Interviewer: The target is a STAS domain-containing protein from Xanthocytophaga.

Target sequence: MSKGVDIICNDQAEGVAQLTISGNLTLRNATTVKQALIEAQDKYKYLSVLLSEVNALDVSVIQIIMAAKSSNPAIQWNITLSDDIQTLLVRAGLTL

Starting binder: SMTIEEILKIMFKKGFFYKSFDDFDKGEDYDVDFAGLRISSIKKTREELEEDLKLLKKNLEILSKKKTKDAKERVKLIKEAIKIVEKELQ

The two are predicted to dock like this:
């Protein structure tokens, strides 16, 4: 089902967690990422999501991230992207 | 023909992103299929490209049956995405 995506959820306190997503944020892994976000936002009142060491990024995962931001604006996001990805997103007029 | 950047620009300008997970679940898979497009320099394998093409064509068929202005605009973008994937398969 998913390949090369790592999703780690760290409980920090009751109702508080950090979800770390890294690796291949691709169409093949998009459902896995979506499910992890849905489960985390349902389980924790205070959720932070860290995207780091992103090797590949497909538009499907961008769409999932945007949906999560719209659905639950309280989620704290920290997104680190490589220069090539950031350059293309800036050219497209998107800030994640 | 369009570049990935041009497709993404139109998607963002038109608001072709879901507003919530509830909308995402109801919007079905077709919005995900714009997303066979990769934003990074890491090349897709032939297997990934073939899977993307199959999914893009499936969603083109689904969207083509819908009469809304949004569906018609998405059909145009999916056709451009198909061209990109087909070119990469050559």

Designer: Every structure and outcome here is a computed prediction, with no assay behind it.

Interviewer: What is the predicted verdict on D31→A/V32→A in the binder: a help, a hindrance or neither?

Designer: A help. In helix 3, D31 only grazes target Q63, while V32 rests against target S60. Afterwards A31 takes over that contact and A32 has no steady partner. Small side chains may let this helix settle more comfortably. Both mutations carry forward.

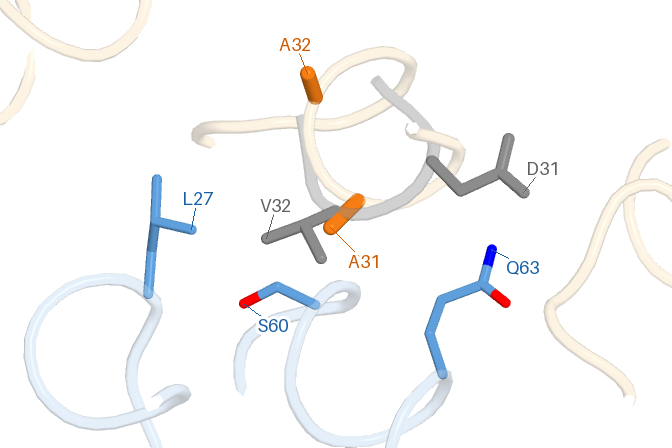
D31→A/V32→A near target L27, S60 and Q63, with old side chains gray, new ones orange and target residues blue. Only one of the repeated predictions is pictured each time, with dashes for its possible hydrogen bonds; the text goes by what most predictions agree on, which may be fewer bonds.

Interviewer: Does adding F12→Y/F17→T/A35→L/L37→Y give a stronger or weaker predicted binder?

Designer: Much weaker. Both phenylalanines lie against target M66, and neither replacement does. Threonine is small and polar, so it probably leaves that greasy surface exposed. L35 gains hydrogen bonds to target S60, and Y37 keeps its backbone bond to target V59, but the set is dropped.

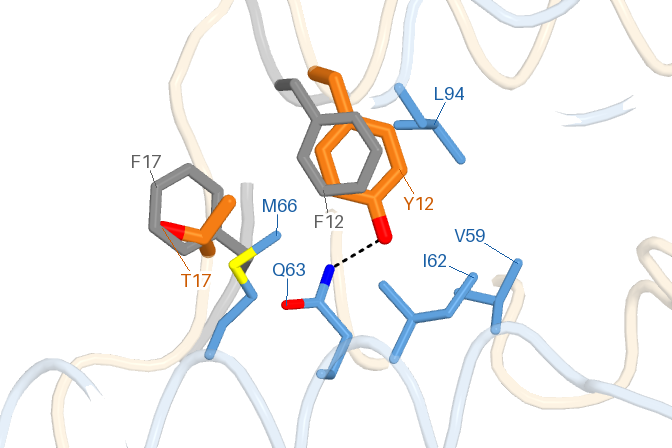
F12→Y/F17→T beside target V59, I62, M66 and L94.

Interviewer: Is F16→N/F21→Y/L37→N/I39→W predicted to bind more tightly than the best design so far?

Designer: No, far less tightly. Binder loop residues 37 and 39 form backbone hydrogen bonds with target V59 and L57, and both bonds vanish. Bulky tryptophan may push the loop out of place. Y21 gains a hydrogen bond to target Q41 while losing one to S71, and N16 keeps its bond to target Q63.

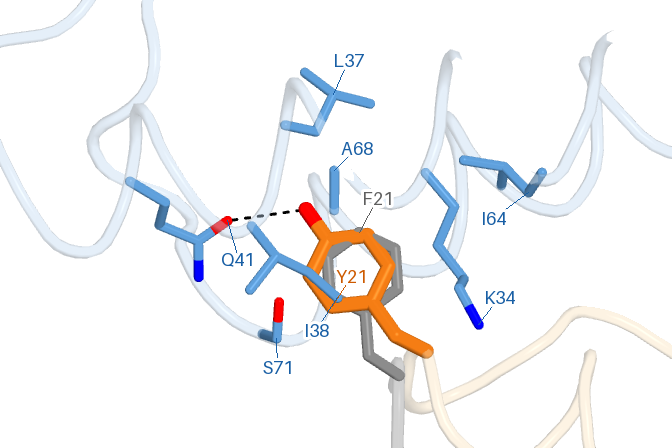
F21→Y among target K34, I38, Q41, A68 and S71.

Interviewer: Would you expect F17→E/F24→I/Y30→H/I39→M to loosen the binder's hold?

Designer: Yes, it loosens in the prediction. E17 puts a charge beside hydrophobic target M66 and hardly reaches it, a plausible cost. I24 keeps target I64 but loses K34 and A67. M39 preserves the backbone bond, trading target I85 for I62 and L89, and H30 loses a faint contact.

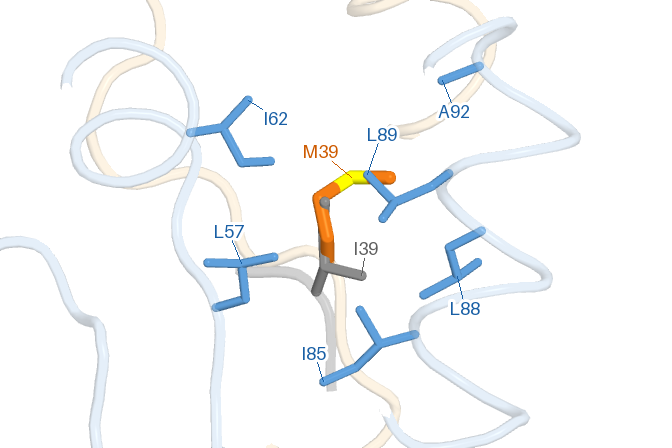
I39→M among target L57, I62, I85, L88 and L89.

Interviewer: Should F16→L/F24→L/I42→E/I78→V help or hinder predicted binding?

Designer: It helps. Loop residue 42 swaps a contact with target N55 for a salt bridge to K3, and binder F17 now also reaches target I62 and Q63. Those gains may outweigh L16 losing its bond to target Q63 and L24 retaining only target I64. V78 stays off the interface. This becomes the best design so far.

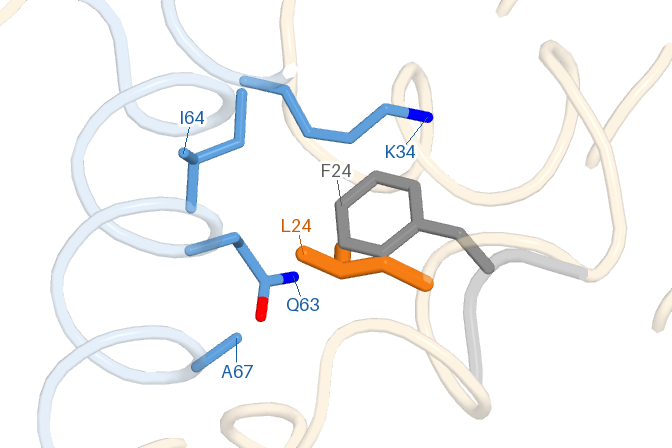
F24→L beside target K34, Q63, I64 and A67.

Interviewer: With A32→V/F34→M/E48→S/D52→Y, is the modelled binding stronger or weaker?

Designer: Weaker. Binder F34 sits against target V59, whereas the more flexible methionine only brushes it. The other mutated positions have faint contacts at most. Binder L37 also loses its packing with target V59, and binder E51 its salt bridge to target R28, which may contribute.

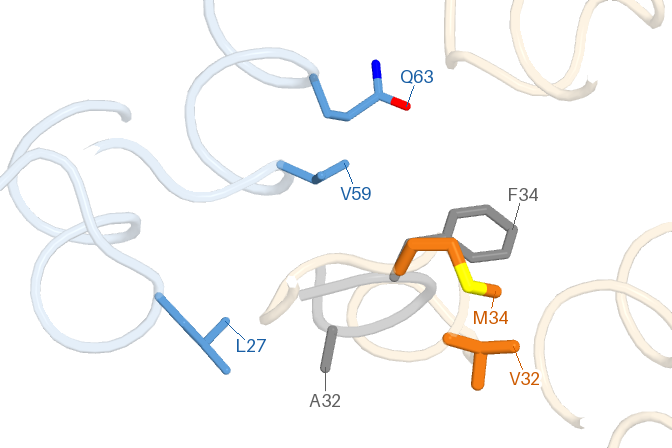
F34→M/A32→V near target L27, V59 and Q63.

Interviewer: Does D52→I/R74→L bind more tightly than the best design so far in the prediction?

Designer: No, much less tightly. These residues in helices 4 and 5 just skim target L27 and Q63, and their replacements make no steady contact. Binder L8 and F17 both lose target L94. The local contacts hardly explain so large a drop; perhaps removing the charges unsettles the binder's fold.

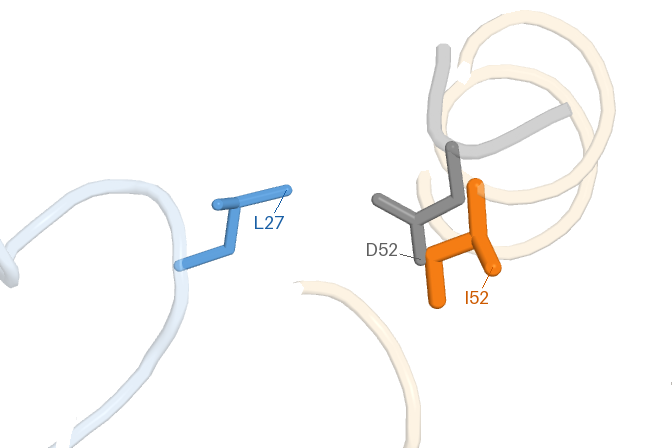
D52→I near target L27.

Interviewer: Is K9→E/F21→L/D33→E/F34→M expected to loosen the hold?

Designer: Yes, the predicted hold loosens. The clearest change is in helix 2, where L21 keeps target I38, A67 and A68 but no longer reaches K34. Leucine may fill this broad patch less well than a ring. The other replacements keep their predecessors' contacts.

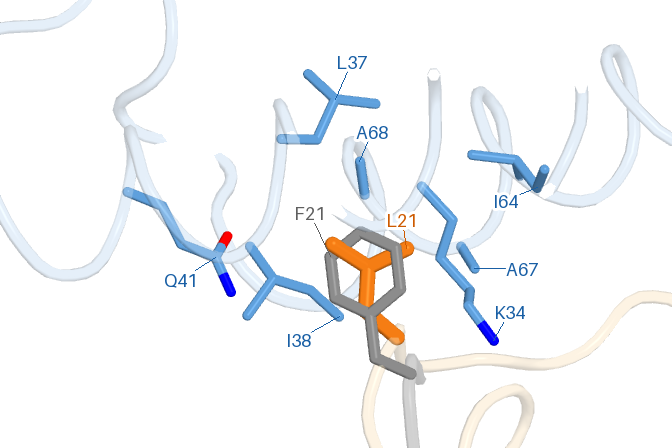
F21→L among target K34, I38, A67 and A68.

Interviewer: What is the computed verdict on F17→V/F21→L/L24→V/L37→F?

Designer: A large hindrance. Binder F17 spans target I62, Q63, M66 and L94, and valine holds none of them. L21 again loses target K34, V24 trades target I64 for K34, and F37 stays on target V59. Shrinking several hydrophobic side chains together probably leaves the interface underfilled.

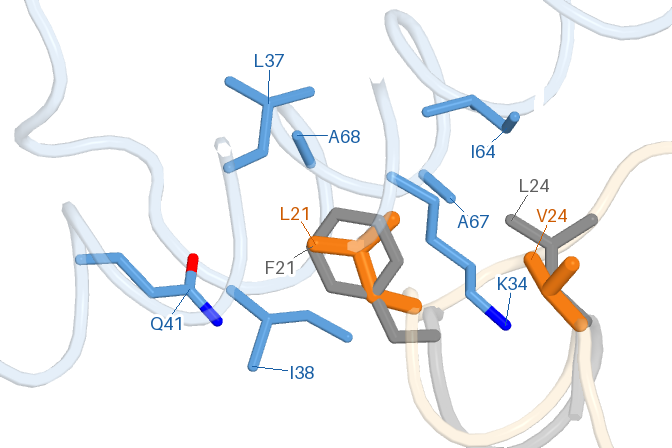
F21→L/L24→V beside target K34, I38, I64, A67 and A68.

Interviewer: Would E5→R/L16→K/L37→A/R38→F make a stronger or weaker predicted binder?

Designer: Far weaker, with no reliable placement on the target, so I can only reason from the old contacts. Binder E5 lies against target R91, where arginine could be repelled. Phenylalanine cannot replace R38's salt bridge to target D58, and alanine offers target V59 less surface than L37 does.

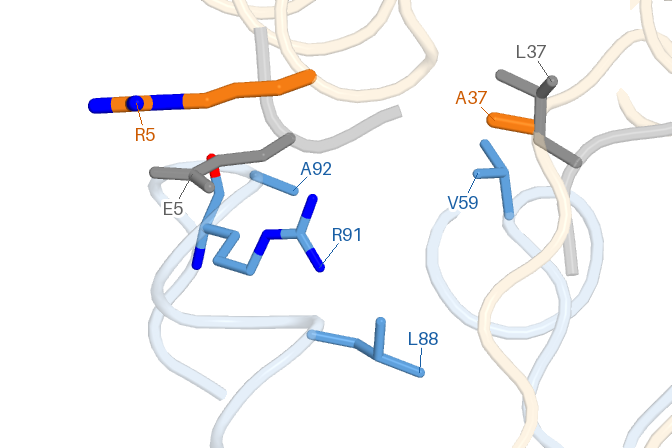
E5→R/L37→A with target V59, L88, R91 and A92.

Interviewer: Is G27→P/D33→K/A35→L/K54→A modelled to bind more tightly than the best design so far?

Designer: Yes, more tightly. Loop residue 35 leaves target L27 and, as leucine, covers V59 and forms a backbone bond with S60, although binder F34 and L37 stop packing against target V59. K33 turns a faint contact with target Q63 into a hydrogen bond involving backbone. P27 and A54 make no steady contact, though they could affect the fold. All four carry forward, sharing the credit.

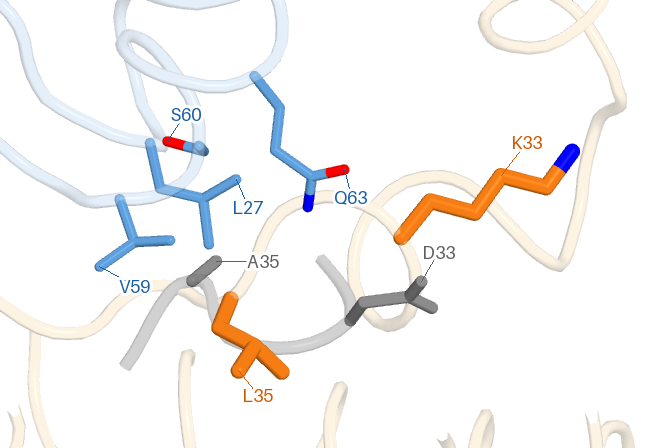
A35→L/D33→K near target L27, V59, S60 and Q63.

Interviewer: Would you expect L16→A/S40→I/S41→K/E51→Q to loosen the hold?

Designer: Yes, greatly; the prediction finds no dependable binding arrangement. Beforehand, binder S40 hydrogen-bonds to the backbone of target L57, S41 bonds to target D84, and E51 pairs with target R28. Isoleucine lacks the hydroxyl and glutamine the charge, while lysine may crowd the loop.

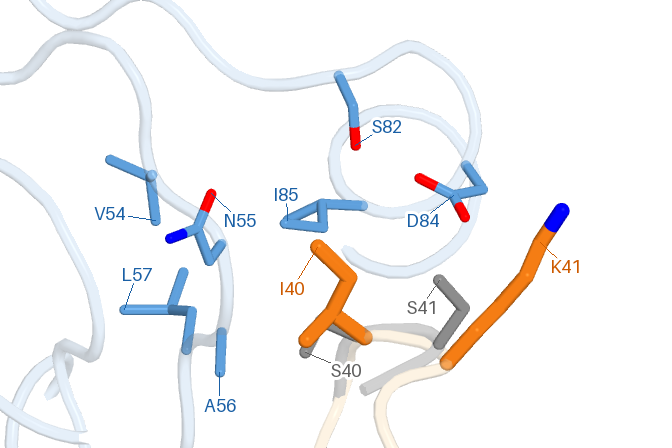
S40→I/S41→K near target A56, L57, D84 and I85.

Interviewer: Is F17→Y/L37→V/E42→K/D52→R a predicted help or hindrance?

Designer: A severe hindrance, and again the complex is too uncertain to read. K42 would put a positive charge where glutamate pairs with target K3. Y17 would bring a hydroxyl to a mostly hydrophobic patch, and branched V37 could strain the backbone pairing with target V59. Any of these might matter.

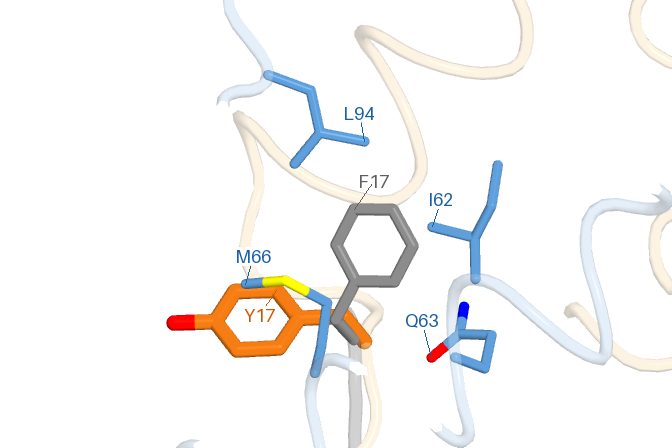
F17→Y beside target I62, Q63, M66 and L94.

Interviewer: Does K19→N/L35→A come out stronger or weaker in predicted binding?

Designer: Weaker. Residue 19 skims target A67, S70 and S71 either way. A35, however, loses leucine's packing against target V59 and the backbone bond to S60, even though binder L37 returns to that valine. That points toward position 35, without excluding a cost from N19.

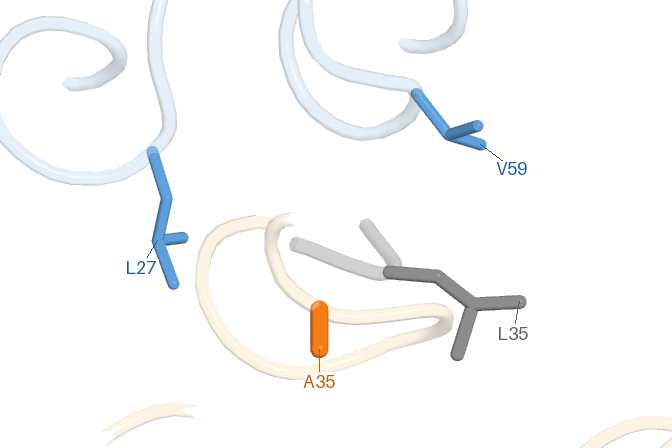
L35→A near target L27 and V59.

Interviewer: Is F12→E/L35→A/E42→V/I62→K predicted to bind more tightly than the best design so far?

Designer: No, less tightly. A35 keeps the backbone bond to target S60 this time, but again gives up V59. V42 forfeits the salt bridge to target K3. E12 loses target G93 and sets a charge against hydrophobic L94, probably a poor match. Binder position 62 remains off the interface.

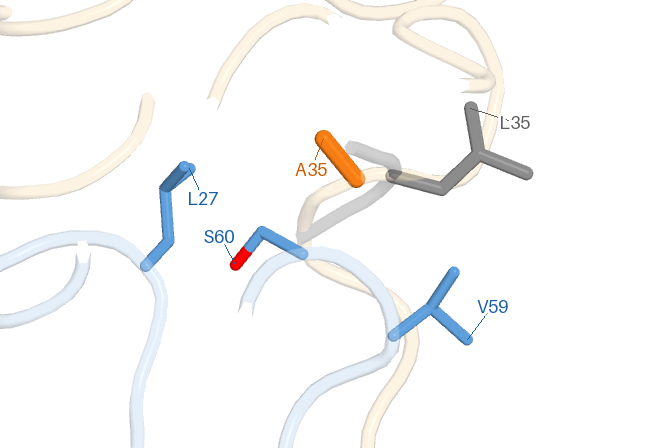
L35→A beside target L27, V59 and S60.

Interviewer: Should K19→N/L24→A/F34→N/L55→W loosen the modelled hold?

Designer: Yes, by a lot. Binder L24 and F34 both cover target I64, and neither A24 nor N34 does. Uncovering that hydrophobic side chain is a plausible cause. N19 and W55 shed only marginal contacts, though tryptophan might also disturb the binder's own packing.

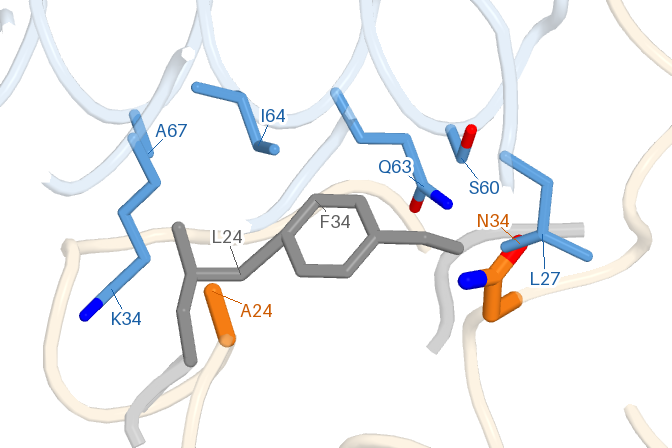
F34→N/L24→A near target K34, S60 and I64.

Interviewer: What verdict does the prediction give L8→E/F21→H/D25→N/Y30→K?

Designer: A major hindrance, leaving no trustworthy model of the complex. E8 would put a charge where leucine meets target V59 and L94. H21 makes the ring against target L37 and I38 more polar, and N25 removes the charge that pairs with target K34. Their separate costs are unknown.

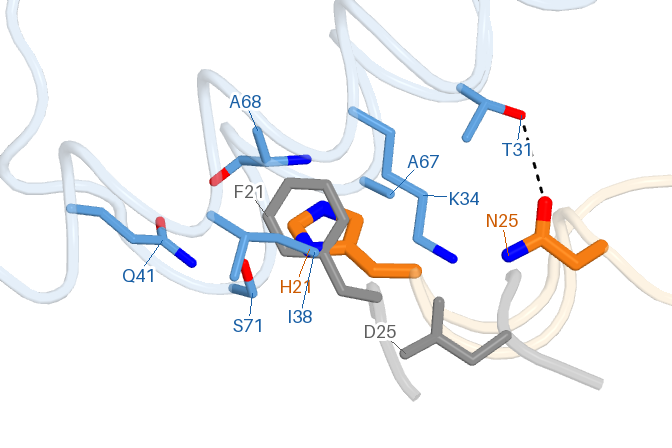
F21→H/D25→N near target K34, I38, Q41 and A68.

Interviewer: Would L24→M/E48→M be a stronger or weaker predicted binder?

Designer: Much weaker. M24 keeps target I64 and exchanges K34 for Q63, while M48 loses a faint contact with target R28. Elsewhere, binder R38 loses its salt bridge to target D58, and both R38 and S40 leave target A56. That suggests a shifted loop, though the contacts don't show why it would move.

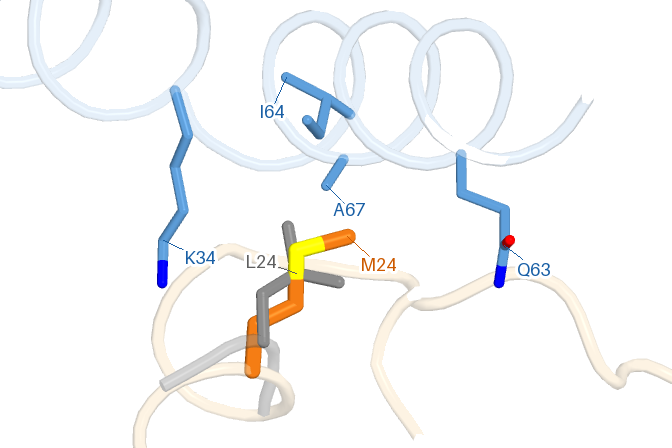
L24→M beside target K34, Q63, I64 and A67.

Interviewer: Which design is best overall?

Designer: The one combining D31→A/V32→A, F16→L/F24→L/I42→E/I78→V and G27→P/D33→K/A35→L/K54→A. It is predicted to bind far better than the starting binder, with a confidently modelled interface.

Final sequence: SMTIEEILKIMFKKGLFYKSFDDLDKPEDYAAKFLGLRISSEKKTREELEEDLALLKKNLEILSKKKTKDAKERVKLVKEAIKIVEKELQ

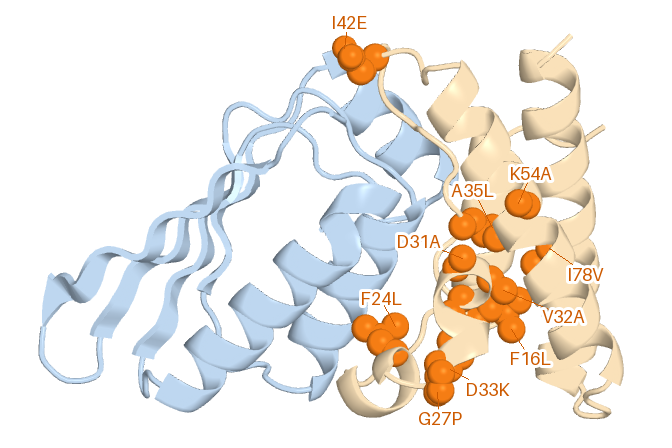
The whole final complex, with the target pale blue, the binder pale orange and side chains that differ from the start as orange spheres.

Interviewer: What does this target want from a binder?

Designer: The predictions favor broad hydrophobic cover, though mutations always come in groups, so each position's share is an inference. Binder F17 suits the patch around target I62, M66 and L94, with L8 and F12 alongside, and F21 suits target L37, I38 and A68. Binder L24 and F34 cover target I64, L35 covers target V59, and I39 fits among target I62, I85, L88 and L89.

They also favor a loop whose backbone, at binder L35, L37 and I39, pairs with target S60, V59 and L57, followed by small polar serines at 40 and 41. Around it sit complementary charges: binder D25 with target K34, R38 with target D58, E42 with target K3, and E51 with target R28.

Avoid shrinking the hydrophobic anchors or making them polar, crowding the loop, or removing those charges. Even similar-looking swaps, and changes at the interface's edge, appear in variants predicted to bind much more weakly.